Designing an antibody Fv against proteic killer suppression protein

The target is proteic killer suppression protein from Actinomycetes: MDVGYKDNKLEKLCTNQREMQRKRPDIQKKLRLRINALRAAETLGDLVADDPGGAWHDLHGKRAGTWAGELSGNWRLLVEPTPNALSAVDATVVDIEDYH

The starting design, with VH and VL each numbered sequentially: VH: QVQLVQSGAEVKKPGASVKVSCKASGYTFTSYDIHWVRQAPGQGLEWMGYIYIKNGLTNYHQNFKDRVTMTRDTSISTAYMELSRLRSDDTAVYYCARLLRTRTSPKGLDPWGQGTTVTVSS VL: DIVMSQSPSSLSASVGDRVTITCKSSQSVYYKRKNINYLAWYQQKPGKSPKLLIYWASNRASGVPDRFSGSGSGTDFTLTISSLQPEDFATYYCQQIYRGFTFGQGTKLEIK

The two are predicted to dock like this:
């Protein structure tokens, strides 16, 4: 997919392995897997099928159109596909969120 | 040349189910989403959901998620929408439509099927 | 959901008139990374399926006459018919396809 980032801080964390290791060693392995899967998939629908370890799903309610991928038992990678369609080829990484 | 042809009109009792078919021709069926949209008599268009034909994954509007099932059979280029536990206010024309797109960007719904009238009466 | 509001709900006009229909979204449908407004317009004649007229706010679909034009950006959009023909009396819908697939409530264009 064509992957963007909400801001430069999030981009650095998601694309720089040293930054990832320094700031988030707890999720580094899974974050790298999710980002690699996101970049490798042609569409959102292909991502969902080809990265089962991510357990990718659309959120509900006021957060509908934001999709979550698994980073740990508690942590999730949040992305916004544009449009919110399984055939979308664009996604923006918008957050890394703790599901406590 | 690009065409969506739907199954014929249906009359149902409350509590029943209906399954509408949508046969595609003139394009690569697996390259596009199929959307389902309904229109009650004298009312506007109501988006119900879509199916990603390539792998069969679906996304349903919240109002229908508990009653609607969208499927496809790629061997006959046909999409299906099934609505269960029908009520009288499900009386509508049901359309299938293809989400037209470039390689990277969706445009809009084109073409639409001719519509299938579903009447739910006691 | 992004709510789409059309104005007017109905209008009467004569053949040859210029007509303007508006559509407002509750949130922006502009995607900056691609410079695209994900807004479509449809025409529906009585007893017929809708037909795509305009995509990306301002691009005419294949086979659509050039008297139909779309404009606007972000949250405010306009469909203009520059010189009405007899076949243009129909109901018109806008739709956002940015976050979900929400239709406006429709604008019915009637002959005066």
């Amino acid at each position: 997919m064509d992957v963007g980032y909400k801001d430069n801080k999030l981009e650095k964390l998601c694309t720089n392995q040293r930054e990832m290791q320094r700031k988030r060693p707890d999720i580094q392995k899974k974050l790298r897997l999710r980002i690699n899967a996101l970049r490798a998939a042609e569409t959102l629908g292909d991502l969902v099928a080809d990265d089962p370890g991510g357990a990718w799903h659309d959120l509900h309610g006021k957060r509908a159109g934001t999709w979550a991928g698994e980073l740990s038992g508690n942590w999730r990678l949040l992305v916004e596909p544009t449009p919110n369609a399984l055939s979308a080829v664009d996604a923006t990484v918008v957050d890394i969120e703790d599901y406590h | 040349q690009v065409q969506l042809v739907q199954s014929g009109a249906e009359v149902k009792k409350p509590g029943a189910s209906v399954k509408v078919s949508c046969k595609a021709s003139g394009y690569t069926f697996t390259s596009y989403d199929i959307h389902w949209v309904r229109q009650a008599p004298g009312q506007g268009l109501e988006w119900m959901g879509y199916i990603y034909i390539k792998n069969g994954l679906t996304n349903y509007h919240q109002n229908f998620k508990d009653r609607v099932t969208m499927t496809r059979d790629t061997s006959i280029s046909t999409a299906y929408m099934e609505l269960s536990r029908l009520r009288s206010d499900d009386t509508a024309v049901y359309y299938c439509a293809r989400l037209l797109r470039t390689r990277t960007s969706p445009k809009g719904l084109d073409p639409w099927g001719q519509g299938t009238t579903v009447t739910v009466s006691s | 959901d992004i709510v789409m509001s059309q104005s007017p709900s109905s209008l009467s006009a004569s053949v040859g008139d210029r007509v303007t229909i508006t559509c407002k979204s509750s949130q922006s449908v502009y995607y900056k990374r691609k410079n695209i407004n994900y807004l479509a317009w449809y025409q529906q004649k009585p007893g017929k399926s809708p037909k795509l007229l305009i995509y990306w706010a301002s691009n005419r679909a294949s086979g659509v006459p050039d008297r139909f034009s779309g404009s606007g950006s972000g949250t405010d959009f306009t469909l203009t018919i520059s010189s009405l023909q007899p076949e243009d009396f129909a109901t018109y819908y806008c739709q956002q396809i940015y976050r979900g697939f929400t239709f406006g409530q429709g604008t019915k264009l009637e002959i005066k």

All structures and binding effects here are computed estimates, which only experiments could confirm.

Does VL I97→V improve predicted binding, or is it a liability?

Result: It is a predicted liability, and the starting sequence remains our working design. VL I97, in CDR-L3, only grazes target P83, yet with valine the complex cannot be modelled with confidence. So small a contact explains little; perhaps isoleucine helps support the loop.

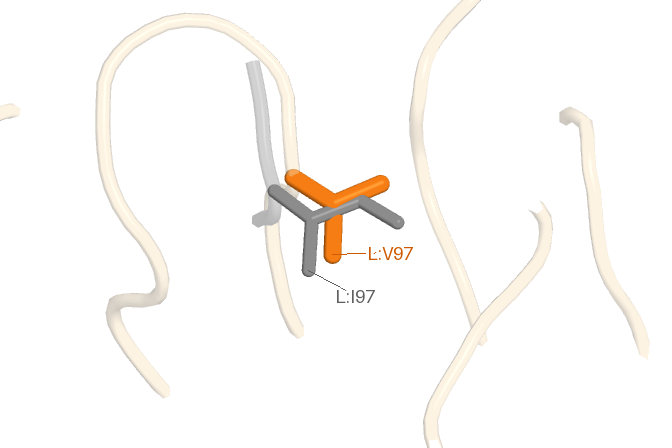
VL I97→V, with the old side chain gray and the new one orange; target residues, blue in close-ups, are too distant to appear here. Dashes in these pictures mark polar contacts in a single prediction; the text goes by what most predictions agree on, which may be fewer bonds.

Which word fits the predicted binding of the VL Y31→H candidate: stronger or weaker?

Result: Much weaker in the prediction, so tyrosine stays. Its ring, in CDR-L1, lies against target T82 and D90, whereas histidine yields no reliable binding arrangement. The smaller, more polar ring may cover this patch poorly.

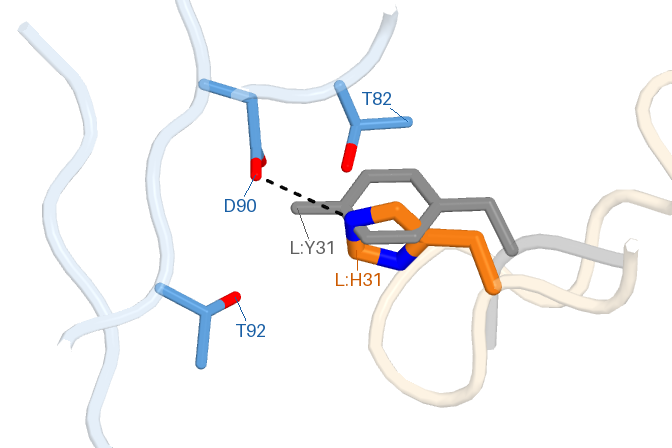
VL Y31→H beside target T82, D90 and T92.

Would the VH R103→S candidate be expected to bind less well than the working design?

Result: Yes, it is predicted to bind less well, and we keep arginine. Either residue at this CDR-H3 position merely brushes target V89. The candidate even adds a hydrogen bond from VH N59 to target D58 and packing of VL F101 against target N84, so the contacts do not explain the decline.

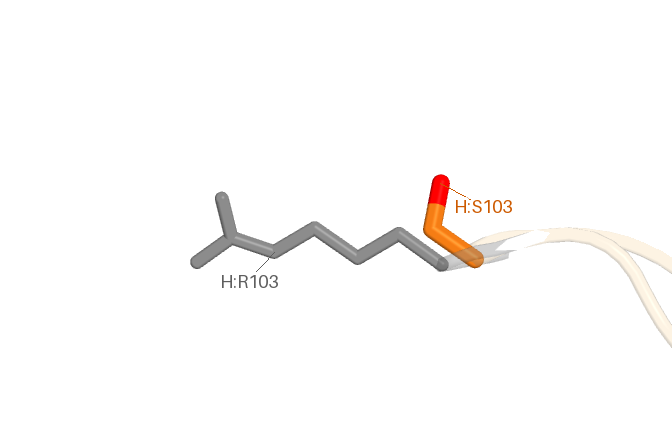
VH R103→S, with no target residue near enough to draw.

Does VH Y52→T weaken the modelled interaction with the target?

Result: Yes, the modelled interaction weakens, and the mutation is dropped. In CDR-H2, VH Y52 hydrogen-bonds to target T43 and D46 while resting against G45, L86 and S87. Threonine also has a hydroxyl but probably lacks the reach and surface to do both jobs, and the candidate's placement is uncertain.

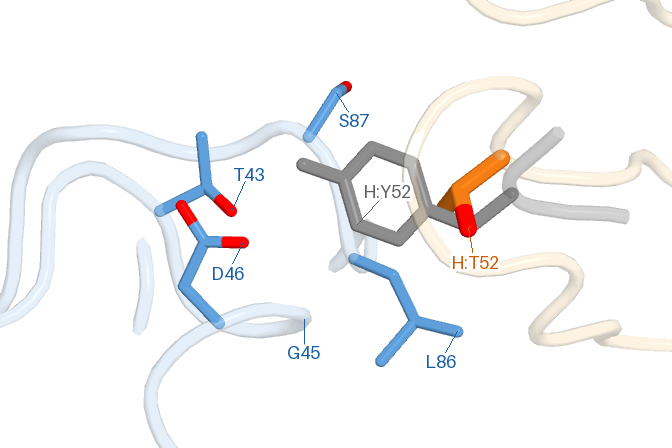
VH Y52→T among target T43, G45, D46, L86 and S87.

What is your verdict on VL Y31→F: a help, a hindrance, or neither for predicted binding?

Result: A predicted help, and this becomes the working design. Phenylalanine keeps the packing against target T82 and D90 and gives up only the hydroxyl. Taken with the histidine candidate, this suggests that the site prefers a nonpolar aromatic ring, perhaps because burying a polar group means stripping away its water.

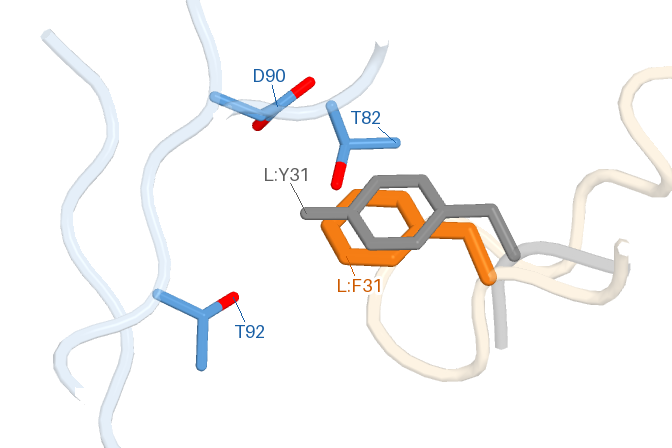
VL Y31→F beside target T82, D90 and T92.

Is VL G100→E an improvement to computed binding, or a liability?

Result: Neither; it is computed to be neutral, so glycine stays. Both residues make only glancing contact with target N84 from CDR-L3, and the added charge finds no steady partner on the target.

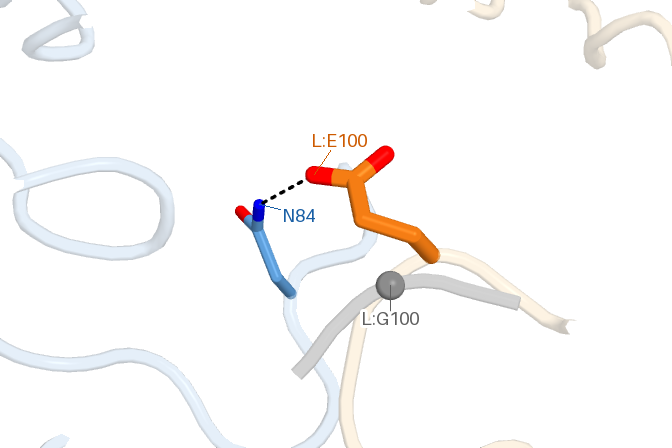
VL G100→E near target N84.

With VH N55→Y and VH L57→F together, is predicted binding stronger or weaker?

Result: Predicted binding is much stronger, and both CDR-H2 mutations join the working design. VH N55 offers a hydrogen bond to the backbone of target G45; tyrosine instead lies against target D46 and A49 and hydrogen-bonds to D50. At VH 57, phenylalanine keeps leucine's contacts with target V48 and L86 and adds A49.

Elsewhere, VH R101 gains a salt bridge to target E42 and VL Y38 meets target P83, while some packing on target G4, S87 and V89 is lost. The broad rings plausibly cover the target's helix better, but we cannot divide the credit between them.

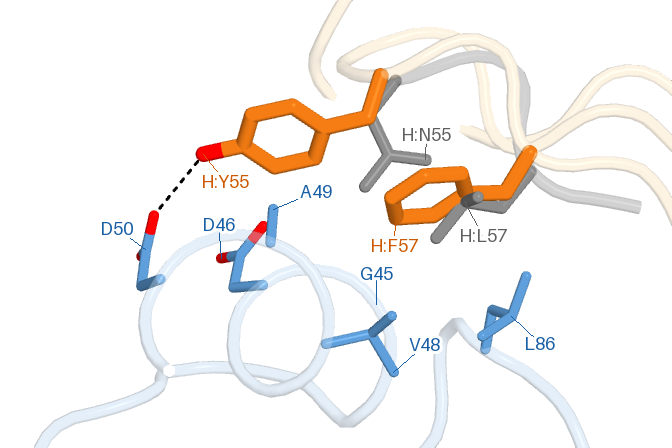
VH N55→Y and VH L57→F with target G45, D46, V48, A49, D50 and L86.

Should we expect the VH R103→K candidate to bind less well than the working design?

Result: No, it is expected to bind about as well, and arginine remains. Arginine skims target E42 and V89, and lysine only V89, while VL R33 picks up contact with target G4. Exchanging one long, positive side chain for another seems tolerable at this edge of the interface.

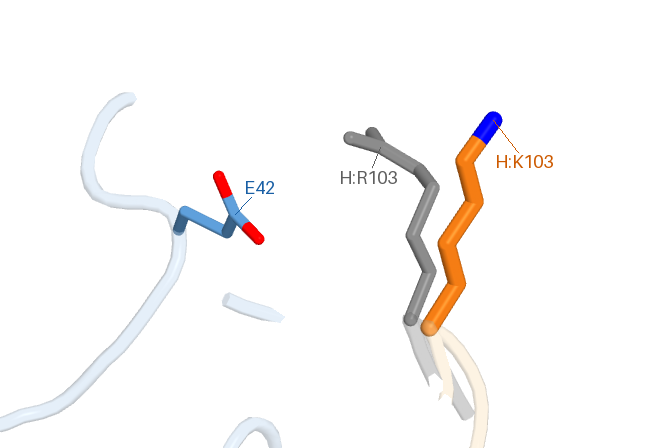
VH R103→K near target E42.

Do VH D33→T and VL F31→V together weaken the predicted interaction?

Result: Yes, the predicted interaction weakens greatly, and neither is kept. VH D33, in CDR-H1, hydrogen-bonds to target S87, and VL F31 covers target T82 and D90. With both replaced, no dependable model of the complex emerges. Threonine may disturb the bond and valine may be too small, but either mutation could be responsible.

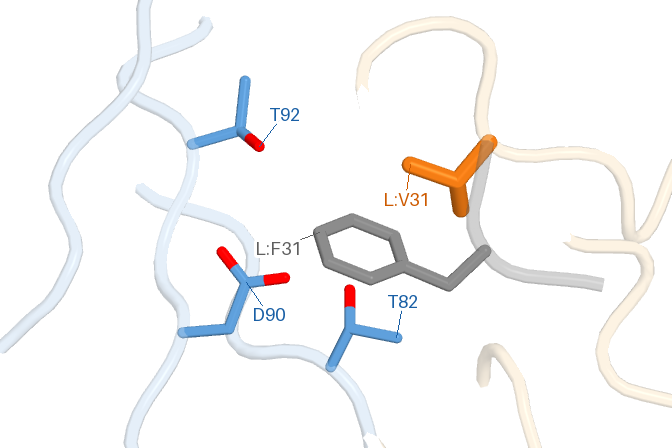
VL F31→V beside target T82, D90 and T92.

How would you judge VL F31→Y in the present working design: a help, a hindrance, or neither?

Result: A large hindrance to predicted binding, so phenylalanine stays. Tyrosine still rests on target T82 and D90, but contacts shift across the site. VH R101 loses its salt bridge to target E42, VH Y52 loses its hydrogen bond to target D46, and VH Y55 switches its bond from target D50 to D46. Despite added packing on target G45 and S87, the hydroxyl appears to seat the whole Fv less favorably.

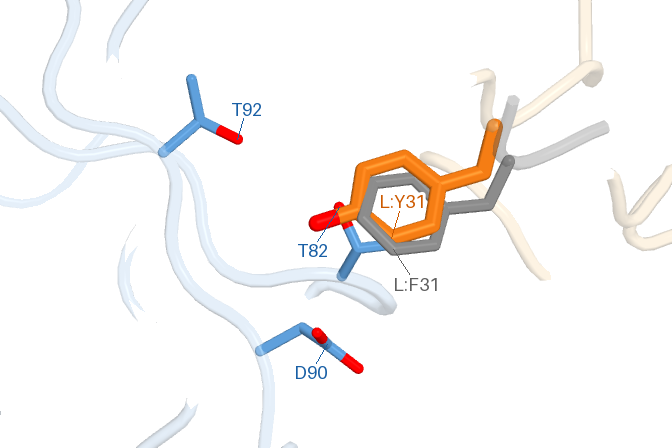
VL F31→Y beside target T82, D90 and T92.

Does pairing VH Y55→R with VH F57→Y improve modelled binding, or is it a liability?

Result: It is a severe liability in the model, and we keep neither. Arginine forms salt bridges with target D46 and D50 and still touches A49, while the ring at VH 57 trades target A49 for G45. The salt bridge from VH R101 to target E42 disappears, as do the contacts of VL R33 with target T92 and VL Y38 with target P83. Matching the helix's negative charge is apparently not enough, although neither mutation can be blamed alone.

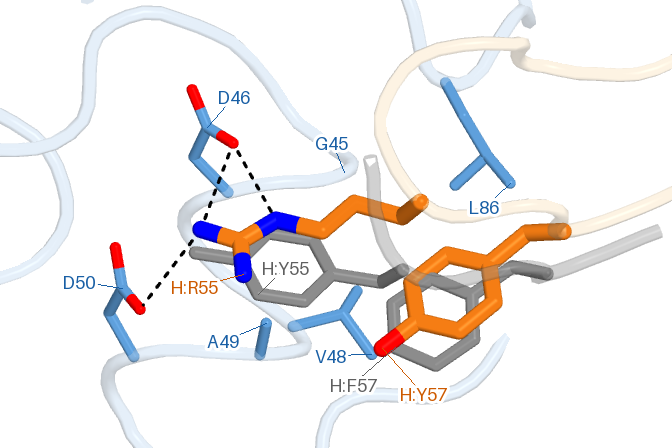
VH Y55→R and VH F57→Y with target G45, D46, V48, A49, D50 and L86.

Stronger or weaker: what do you predict for binding after VH P106→L?

Result: Stronger, by the prediction, and leucine enters the working design. Both residues sit against target P83 and S87 from CDR-H3, and VL Y38 loses its contact with target T82. The contacts alone do not explain the gain; leucine may fill the space more snugly, or removing proline may let the loop relax.

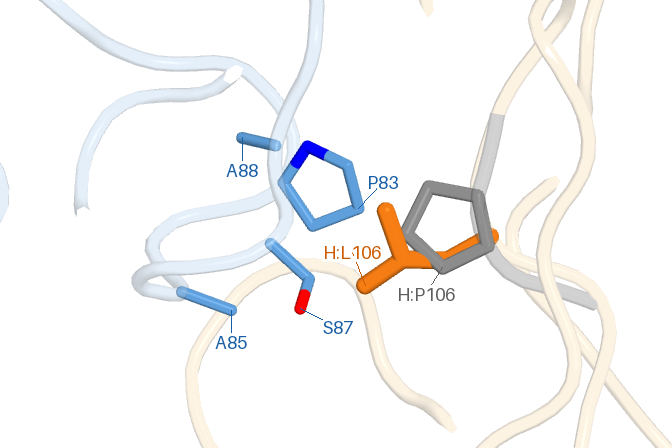
VH P106→L among target P83, A85, S87 and A88.

Would a candidate with VH D33→S and VL G100→T be predicted to bind less well than the working design?

Result: No, it is predicted to bind about as well, and neither is adopted. Serine loses aspartate's hydrogen bond and only grazes target S87, while threonine lightly meets target N84. VL R33 and VL Y38 gain packing on target G4 and T82, respectively. The lost bond seems dispensable here, unless these other changes compensate.

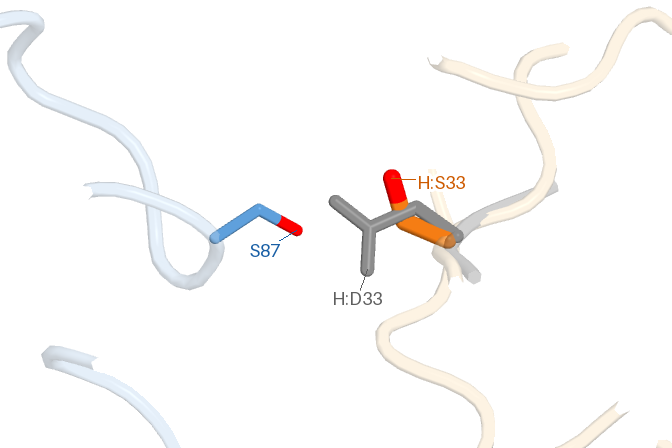
VH D33→S near target S87.

Does VH D33→K weaken the computed interaction between Fv and target?

Result: Yes, the computed interaction is far weaker, so aspartate stays. Where aspartate bonds to target S87, lysine leaves the Fv without a convincing position. Since serine is tolerated in the previous candidate, lysine's length or positive charge is a likelier cause than the missing bond.

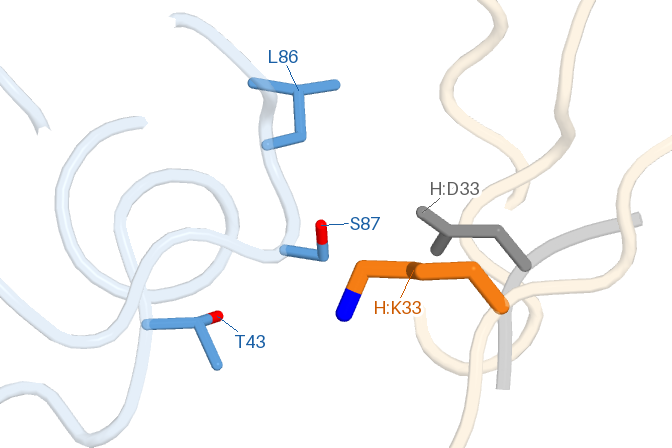
VH D33→K with target T43, L86 and S87.

What would you call VL Y98→V: a help, a hindrance, or neither for predicted binding?

Result: Neither, really; the prediction hardly moves, and tyrosine stays. Valine gives up the packing against target T82 but preserves the hydrogen bond between the CDR-L3 backbone and that of target N84, and VL R33 gains contact with target G4. This position may contribute mainly through its backbone.

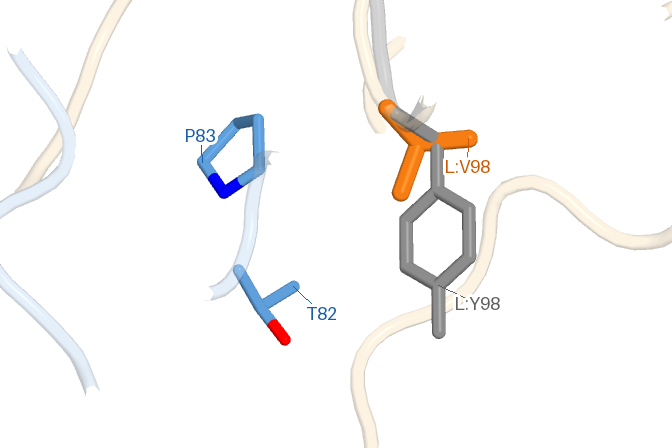
VL Y98→V beside target T82 and P83.

Do VH Y55→N and VL F31→Y together improve predicted binding, or are they a liability?

Result: They are a predicted liability, and both are set aside. Asparagine bonds to the backbone of target G45 in place of tyrosine's contacts with D46, A49 and D50. VL Y31 keeps the ring's packing and adds hydrogen bonds to target D90 and T92, while VL R33 loses its bonds to target A91 and T92 and gains a salt bridge to D2. New hydrogen bonds may thus come at a neighbor's expense, though each mutation's share of the loss is unknown.

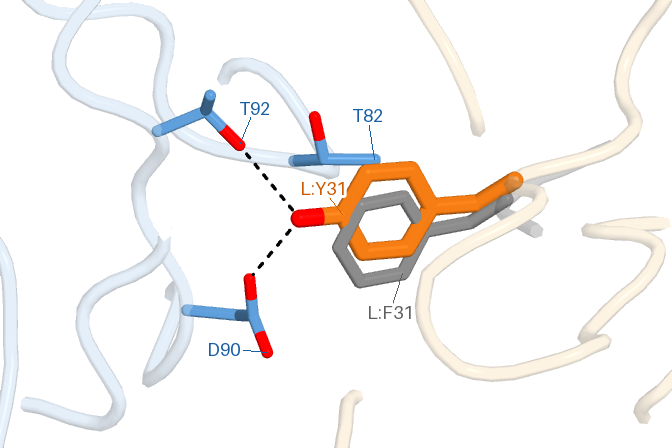
VL F31→Y with target T82, D90 and T92.

Pick the word for the modelled binding of the VH Y55→F candidate: stronger or weaker?

Result: Neither; modelled binding is about equal, and tyrosine remains. Phenylalanine loses the hydrogen bond to target D50 but still lies against D46 and A49, which suggests that the ring matters more than the hydroxyl.

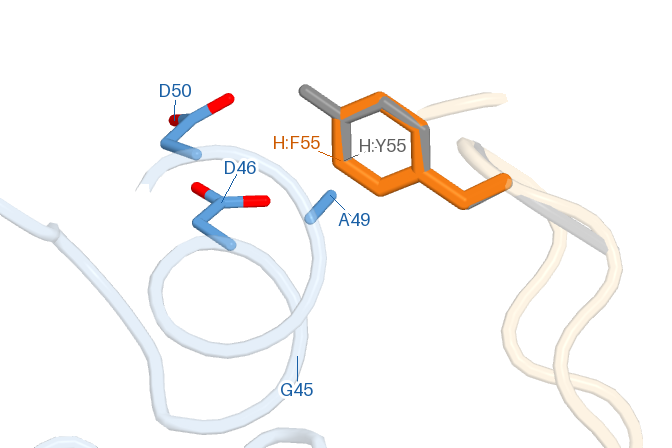
VH Y55→F beside target G45, D46, A49 and D50.

The best design overall carries VH N55→Y, VH L57→F, VH P106→L and VL Y31→F. Its interface is modelled with confidence, and it is predicted to bind far better than the start.

Its sequence is: VH: QVQLVQSGAEVKKPGASVKVSCKASGYTFTSYDIHWVRQAPGQGLEWMGYIYIKYGFTNYHQNFKDRVTMTRDTSISTAYMELSRLRSDDTAVYYCARLLRTRTSLKGLDPWGQGTTVTVSS VL: DIVMSQSPSSLSASVGDRVTITCKSSQSVYFKRKNINYLAWYQQKPGKSPKLLIYWASNRASGVPDRFSGSGSGTDFTLTISSLQPEDFATYYCQQIYRGFTFGQGTKLEIK

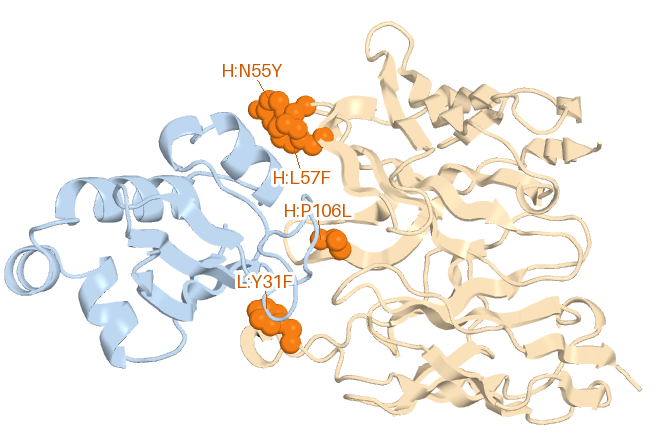
The final complex, with the target pale blue, the Fv pale orange and the side chains that differ from the start as orange spheres.

What, then, does this target want from a binder? Over its helical residues from G45 to D50 and the nearby L86, the predictions favor an aromatic CDR-H2: tyrosine at VH 52, and tyrosine or phenylalanine at VH 55 paired with phenylalanine at VH 57. They favor phenylalanine at VL 31 against target T82 and D90, and leucine over proline at VH 106 against target P83 and S87.

Around this packing, the best model sets positive side chains against the target's acids: VH K54 with D46, VH R101 with E42, and VL R33 and VL K34 with D90, although no candidate varies them. VL 98 and VL 100 appear more forgiving, while isoleucine at VL 97 and arginine or lysine at VH 103 are preferred despite scant contact.

The predictions argue against polar rings at VL 31, threonine at VH 52, lysine at VH 33, and arginine at VH 55 combined with tyrosine at VH 57. Even beside this target's acidic residues, they tend to favor a well-placed ring over an extra hydrogen bond or salt bridge.